# Mutating a minibinder against a Maf family protein

The target is a Maf family protein from Alteromonadaceae, possibly just one domain of it. The site is an exposed β-strand flanked by helices, and the starting design is an 83-residue minibinder. All structures and binding effects here are computed, not measured, so they may be mistaken.

Target sequence: MSPQLILASQSPRRAELLNQVGVNFITCPADVDETPLEDEPPLQYVLRMAKLKSETVWNQQQASQSNSECVVLGSDTIGEINGQVLVKPQDLNDFLQMQQLMSNTTHYVHTSIAVSTPTGTFAEVVTTEVEFGVISEADSHWYWQTGEPQDKAGGYAIQGLGGQFVKQIKGSYSAVVGLPLYETVRLLKHTGITPHER

Starting binder: MKFKARIKKKGDKTYLIIDFIDDDGNLKEFSVELEDVEDLDGDEQPVEIVIKDNEILNFSSDIKLSEEDKKKFLDFFLSFFED

Co-folded model of the target and the binder:
Amino acid sequence: MSPQLILASQSPRRAELLNQVGVNFITCPADVDETPLEDEPPLQYVLRMAKLKSETVWNQQQASQSNSECVVLGSDTIGEINGQVLVKPQDLNDFLQMQQLMSNTTHYVHTSIAVSTPTGTFAEVVTTEVEFGVISEADSHWYWQTGEPQDKAGGYAIQGLGGQFVKQIKGSYSAVVGLPLYETVRLLKHTGITPHER
Amino acid sequence: MKFKARIKKKGDKTYLIIDFIDDDGNLKEFSVELEDVEDLDGDEQPVEIVIKDNEILNFSSDIKLSEEDKKKFLDFFLSFFED
């Protein structure tokens, strides 16, 4: 009998991605302190967040139930350009500056996954290079008016209208959306969870 | 293979943690709870681990791991490298 998979996330996007691969899971929110440590590099931060979310929910499950077999999946996503974390734009002027910074260059999306089991926790950061084409000022103004970028870190959604700005990626598309499906499925299989189970 | 690792105390529990970047450029981390750890100086101590032929060949530290902890870690670590 395969263990119960618990997704330690409230992200609808991660739940949707995990549903795409046909595993059974339940969700449990991870209420953790997401404050970066002083001078923490982005890769270390995103790894630490996935571990913290996964381990926090795993520990909660052990405290609240008899030793039933479970596996907890945590995740976190951060974007960066030139070592600087990509945040939500504050207003139109901030967005336009962000678009100009990202136009015709490459930024990075780091998505981490962590799986906690009775034996230990395994975590991995999947880094994707996202290359933008040239973005005209007119397209930036149009895009802002759609509303899509206004609540997005980095000011775009690759799976939405913002996808038109992406010239090429190197890495995992699903990781940019929120969960690296190839790596996640391989990791889950090592824990005894197989895709397409009821 | 040779890995930089650390033994870290979190509350009343102690963990062996290995970080590395794989051939695809992805950062990976393994963390396993240890049962019997002596001589930990402070909350964290770096160590170096050599793994060959499914065995831990070397552990560059004064900290001694029980055979149970070595097997526990090695079994967990190697399970993620099977075909």
């Amino acid at each position: 009998m395969s263990p119960q998979l618990i997704l330690a996330s409230q992200s609808p996007r991660r739940a949707e991605l995990l549903n795409q691969v046909g595993v059974n899971f339940i969700t449990c929110p991870a209420d953790v302190d997401e404050t970066p440590l002083e001078d923490e590099p982005p890769l270390q931060y995103v790894l630490r967040m996935a571990k913290l979310k996964s381990e926090t929910v795993w520990n909660q499950q052990q405290a609240s139930q008899s030793n039933s077999e479970c596996v907890v999946l945590g995740s976190d996503t951060i974007g960066e350009i030139n070592g600087q974390v990509l945040v939500k734009p504050q207003d139109l002027n901030d967005f336009l500056q962000m678009q100009q910074l990202m136009s015709n260059t490459t930024h990075y999306v780091h998505t981490s996954i962590a799986v906690s089991t009775p034996t230990g926790t395994f975590a991995e950061v999947v880094t994707t290079e996202v290359e933008f084409g040239v973005i005209s000022e007119a397209d930036s103004h149009w895009y802002w008016q759609t509303g899509e970028p206004q609540d997005k870190a980095g000011g775009y959604a690759i799976q939405g209208l913002g996808g038109q700005f992406v010239k090429q990626i190197k890495g995992s598309y699903s990781a940019v959306v929120g969960l690296p499906l190839y790596e996640t499925v391989r990791l889950l299989k090592h824990t005894g969870i197989t895709p397409h189970e009821r | 293979m040779k890995f930089k690792a650390r033994i870290k105390k979190k509350g009343d529990k102690t963990y062996l943690i290995i970080d590395f970047i794989d051939d695809d450029g992805n950062l990976k981390e393994f963390s396993v709870e240890l049962e019997d750890v002596e001589d930990l100086d402070g909350d964290e101590q770096p160590v170096e681990i050599v793994i060959k032929d499914n065995e831990i060949l070397n552990f560059s530290s004064d900290i001694k791991l029980s055979e149970e902890d070595k097997k526990k870690f090695l079994d967990f670590f190697l399970s993620f490298f099977e075909d």

The binder's third strand pairs with the target's strand at T121, A123 and V125, while its helix lies over the target's F122 and reaches H190. Each round mutates the parent, the best design so far.

## Round 1: S31F

S31F makes the design far less likely to bind, by the model. The binder's S31 sits in the pairing strand, hydrogen-bonding backbone to backbone with the target's T121. With phenylalanine, no reliable complex emerges, perhaps because the ring is too bulky here.

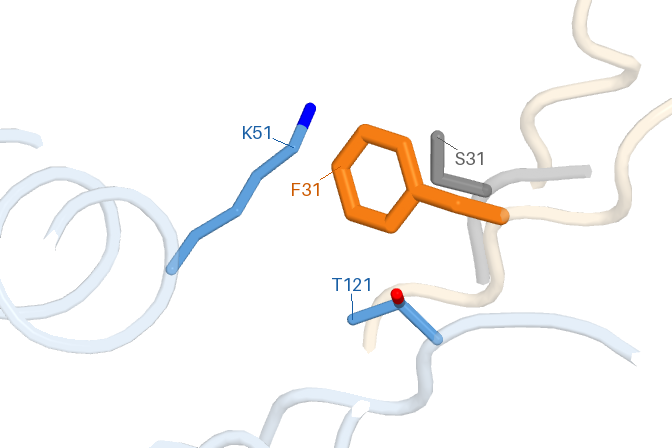
S31F near K51 and T121, with the old side chain gray, the new one orange and target residues blue. Here and below, any dashes link polar atoms that lie close in one sampled model; the text goes by what most predictions agree on, which may be fewer bonds.

## Round 2: N26R

Predicted affinity is higher with N26R. At the start of the pairing strand, asparagine only grazes the target. Arginine forms salt bridges with the target's E124 and E183 and packs against V126, so its length and positive charge seem to suit this acidic patch. The binder's D22 also loses its like-charge encounter with E124. This becomes the parent.

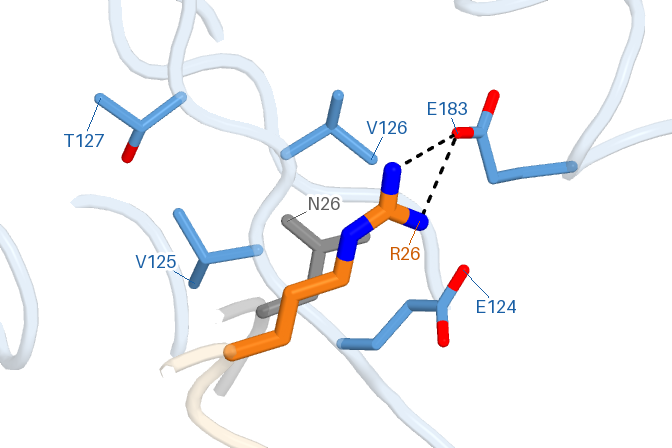
N26R with the target's E124, V125, V126, T127 and E183.

## Round 3: K28Q

K28Q gives a poorer predicted binder. Both side chains lie against the target's F122 and E124, but glutamine is neutral, and the binder's D22 is again close to E124. Lysine probably helps offset these negative charges, and it stays.

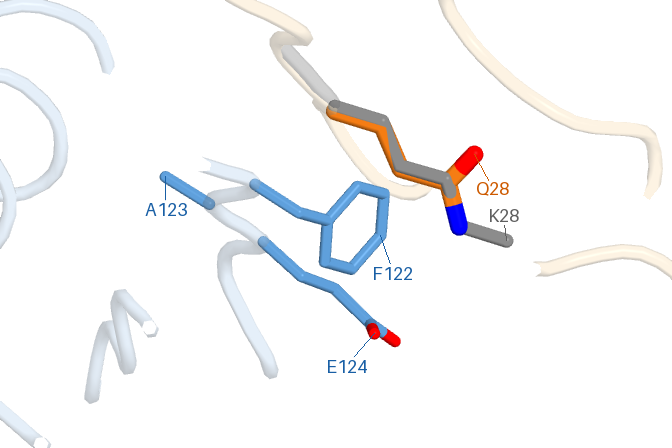
K28Q beside the target's F122, A123 and E124.

## Round 4: K10H

K10H is predicted to be harmless, but no improvement. From the binder's first strand, lysine forms a salt bridge with the target's E55 while sitting near the like-charged K51. Histidine makes no lasting contact, so an attraction and a repulsion may vanish together. The parent is unchanged.

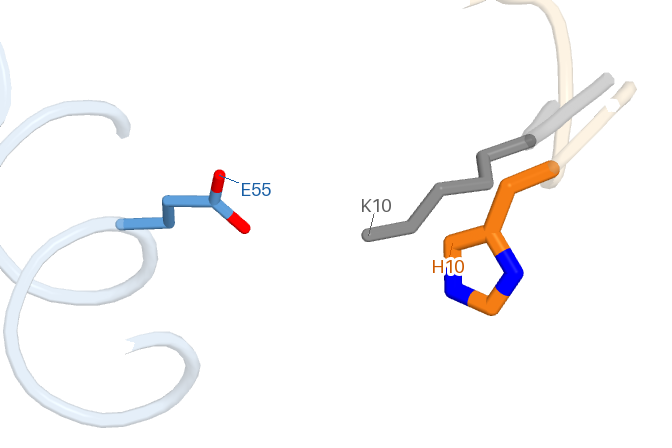
K10H and the target's E55.

## Round 5: F30Y

F30Y is predicted to strengthen binding and is carried forward. Either ring packs from the pairing strand onto the target's F122, and the binder's R26 loses its salt bridge with E124. Tyrosine adds a hydroxyl, but the contacts don't explain the gain.

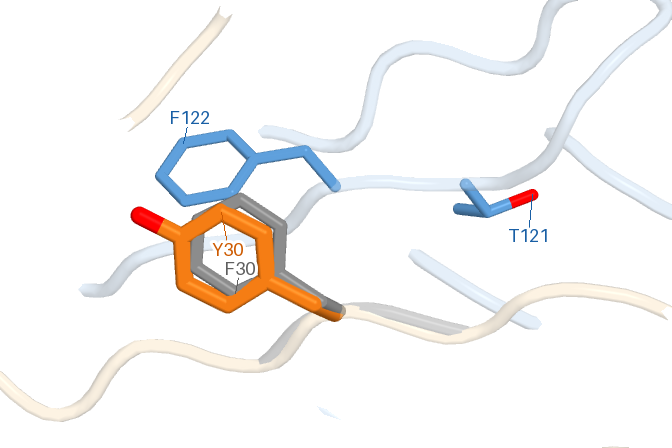
F30Y next to the target's T121 and F122.

## Round 6: F76L

With F76L, predicted affinity is much lower. From the binder's helix, phenylalanine covers the target from T119 through F122. Leucine keeps T119 and F122 but loses G120 and T121, and the binder's L27, K28 and F80 shed contacts too. A broad, flat ring probably suits the surface around the glycine. F76 stays.

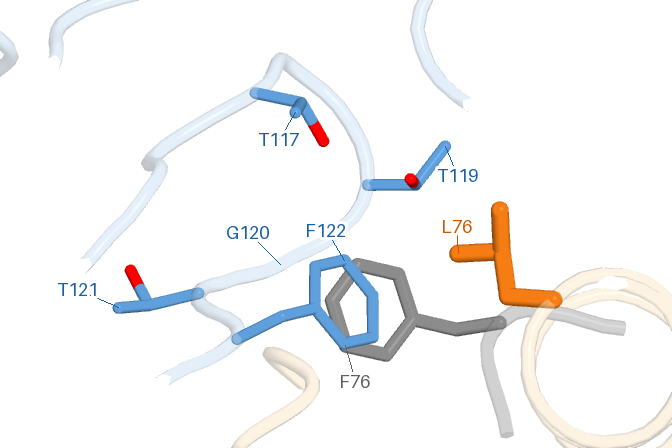
F76L over the target's T117, T119, G120, T121 and F122.

## Round 7: E82G

E82G is predicted to be very harmful and is dropped. This glutamate, just past the binder's helix, only brushes the target's R186, and glycine has no stable contact. Elsewhere, the binder's F80 loses the target's T191 and L27 loses Q44, though R26 regains E124. Lost charge or a floppier tail could matter, but so faint a contact hardly explains the size of the drop.

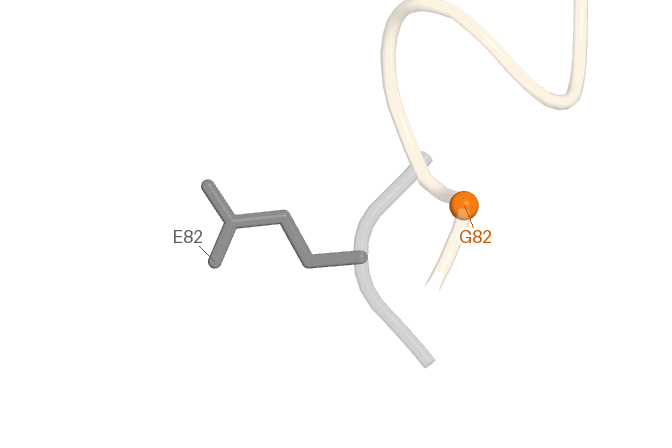
E82G, with the old binder laid onto the new pose and no target residue close enough to draw.

## Round 8: S31T

S31T leaves predicted binding about the same. Threonine preserves serine's hydrogen bond to the target's K51 and its backbone pairing with T121. It adds packing on K51, while the binder's K10 loses its bridge to E55. Unlike phenylalanine, a small hydroxyl-bearing residue appears to fit. The parent keeps serine.

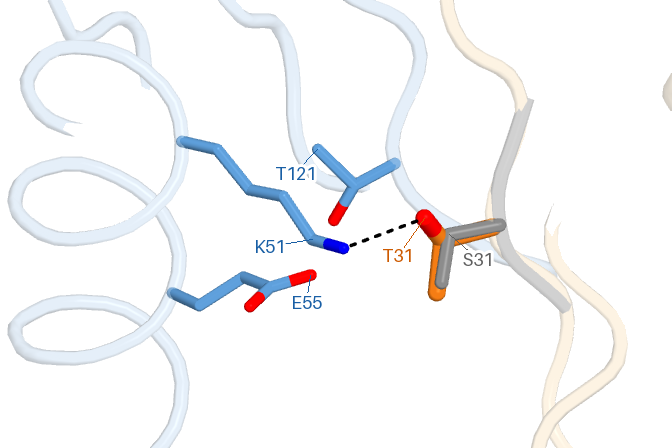
S31T with the target's K51, E55 and T121.

## Round 9: V32L

V32L makes a much poorer predicted binder. Valine, late in the pairing strand, lightly touches the target's T119 and G120. Leucine reaches F122, but the binder's K28 loses F122, F76 loses T119 and L27 loses Q44. The longer side chain may crowd its neighbors, so valine remains.

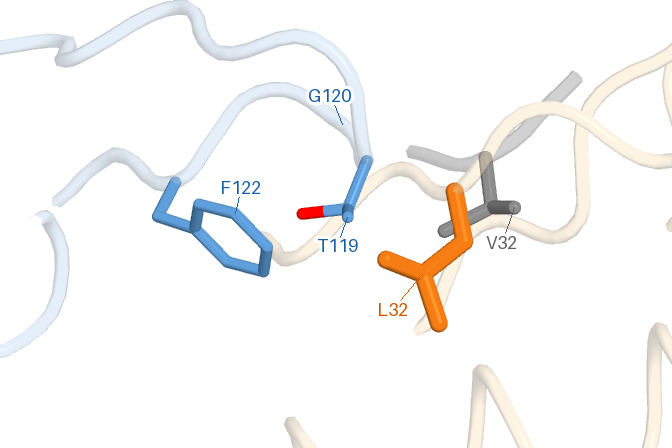
V32L near the target's T119, G120 and F122.

## Round 10: F80L

The model finds binding far less likely with F80L. Late in the binder's helix, phenylalanine nestles among the target's F122, L187, H190 and T191. Leucine holds only F122 and H190, and the binder's F76 slips off G120 and T121. This pocket seems to need the larger ring, which is kept.

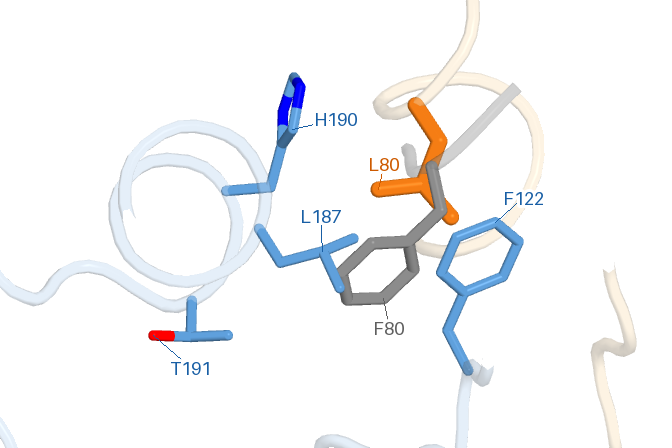
F80L among the target's F122, L187, H190 and T191.

## Round 11: K28V and F76L

Together, K28V and F76L are predicted to weaken binding sharply. Valine still touches the target's F122 but gives up the packing and salt bridge that lysine makes with E124 in this parent. Leucine at 76 loses F122. F76L alone already causes a large predicted drop, so valine's share is unclear. Neither is kept.

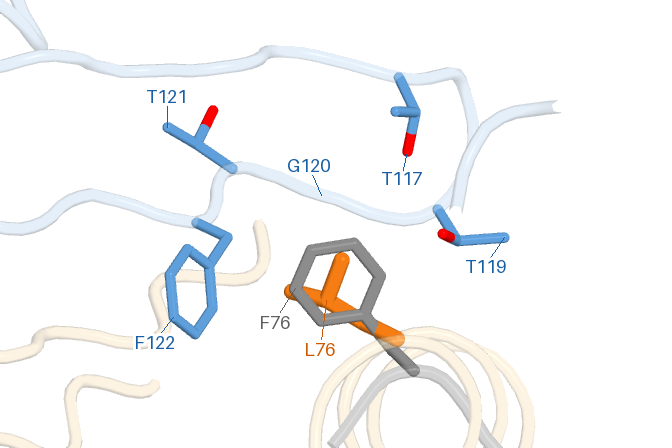
F76L from the double mutant, with the target's T117 and T119 through F122.

## Round 12: S31T and F76L

Predicted affinity is far lower with S31T plus F76L. Threonine retains its bonds to the target's K51 and T121 and adds packing on T121, but leucine touches only F122. The single mutants point to F76L as the likely cause. The parent stands.

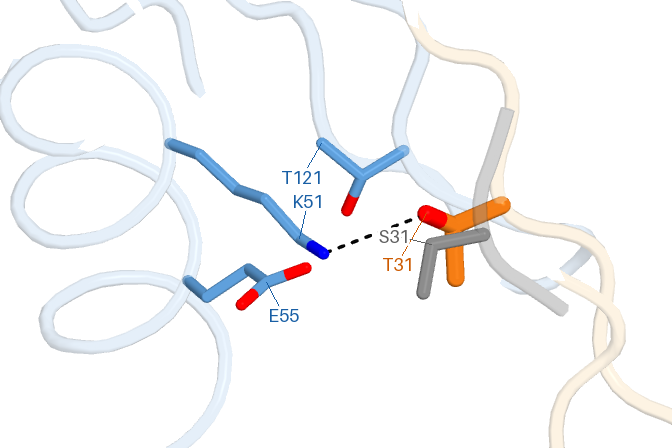
S31T from the double mutant, with the target's K51, E55 and T121.

## Round 13: E29S and S79R

E29S with S79R yields a better predicted binder, the new parent. In the pairing strand, serine trades glutamate's salt bridge with the target's K51 for a hydrogen bond, still packing on L47 and pairing with A123. On the helix, arginine keeps the backbone bond to the target's H190 and now packs against it.

The binder's F80 also gains V115, E82 hydrogen-bonds to H190, and R26 bridges to E124 again. The helix end may be better seated, but neither mutation is tested alone, so the credit can't be divided.

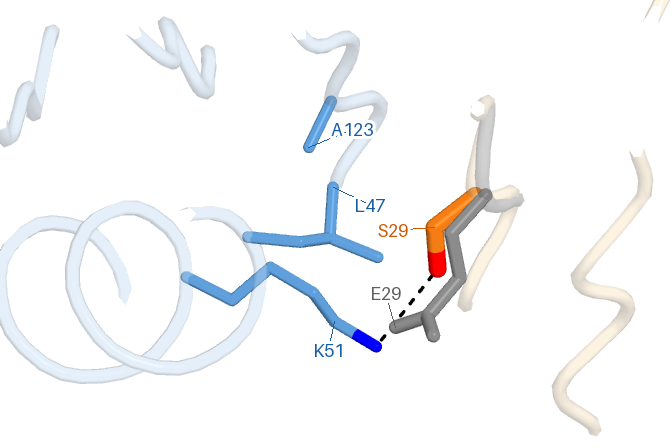
E29S with the target's L47, K51 and A123.

## Round 14: S31T and F76L

On the new parent, S31T and F76L are predicted to be harmful. Threonine maintains the pairing with the target's T121, while leucine loses G120 and T121. The binder's K28, K72 and F80 lose contacts, although D83 picks up H190. The predicted cost is smaller than before, but the pair is again discarded.

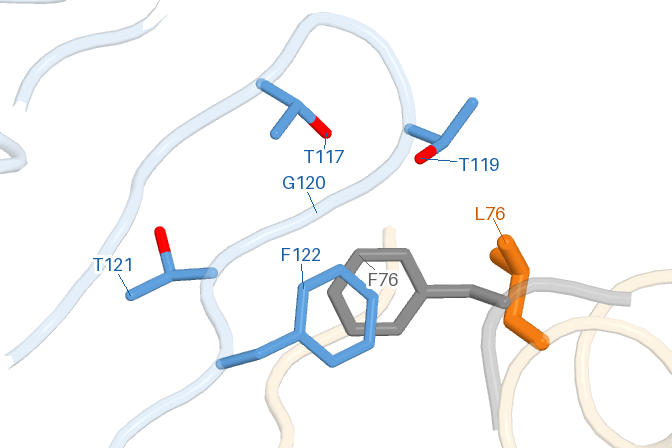
F76L on the new parent, with the target's T117 and T119 through F122.

## Round 15: Q45N

Q45N makes little difference to predicted affinity. Neither amide, on the binder's fourth strand, has a lasting contact with the target, which probably explains why. Glutamine stays.

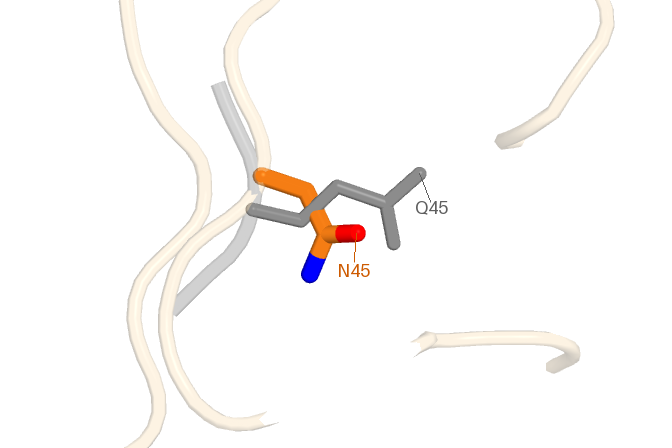
Q45N, with no target residue near enough to draw.

## What this target wants

The best design carries N26R, E29S, F30Y and S79R. It is a far better predicted binder than the start, with a confidently modelled interface.

Final binder: MKFKARIKKKGDKTYLIIDFIDDDGRLKSYSVELEDVEDLDGDEQPVEIVIKDNEILNFSSDIKLSEEDKKKFLDFFLRFFED

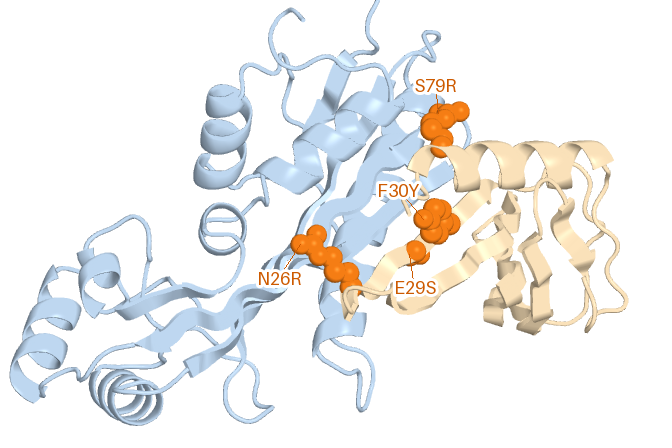
The final complex, with the target pale blue, the binder pale orange and side chains that differ from the start as orange spheres.

The predictions favor a binder strand whose positions 27, 29 and 31 pair with the target's V125, A123 and T121. Aromatic side chains should surround the target's F122: tyrosine at binder position 30, and phenylalanine at 76 and 80.

They also favor positive charge at binder positions 26 and 28, facing the target's acidic E124 and E183 patch, and serine or threonine at 31. Serine 29 and arginine 79 are supported as a pair. Glutamate is preferred at 82, where it ends up bonding to the target's R186 and H190.

The changes to avoid, by the model, are leucine at 32, 76 or 80, phenylalanine at 31, glycine at 82 and loss of the charge at 28.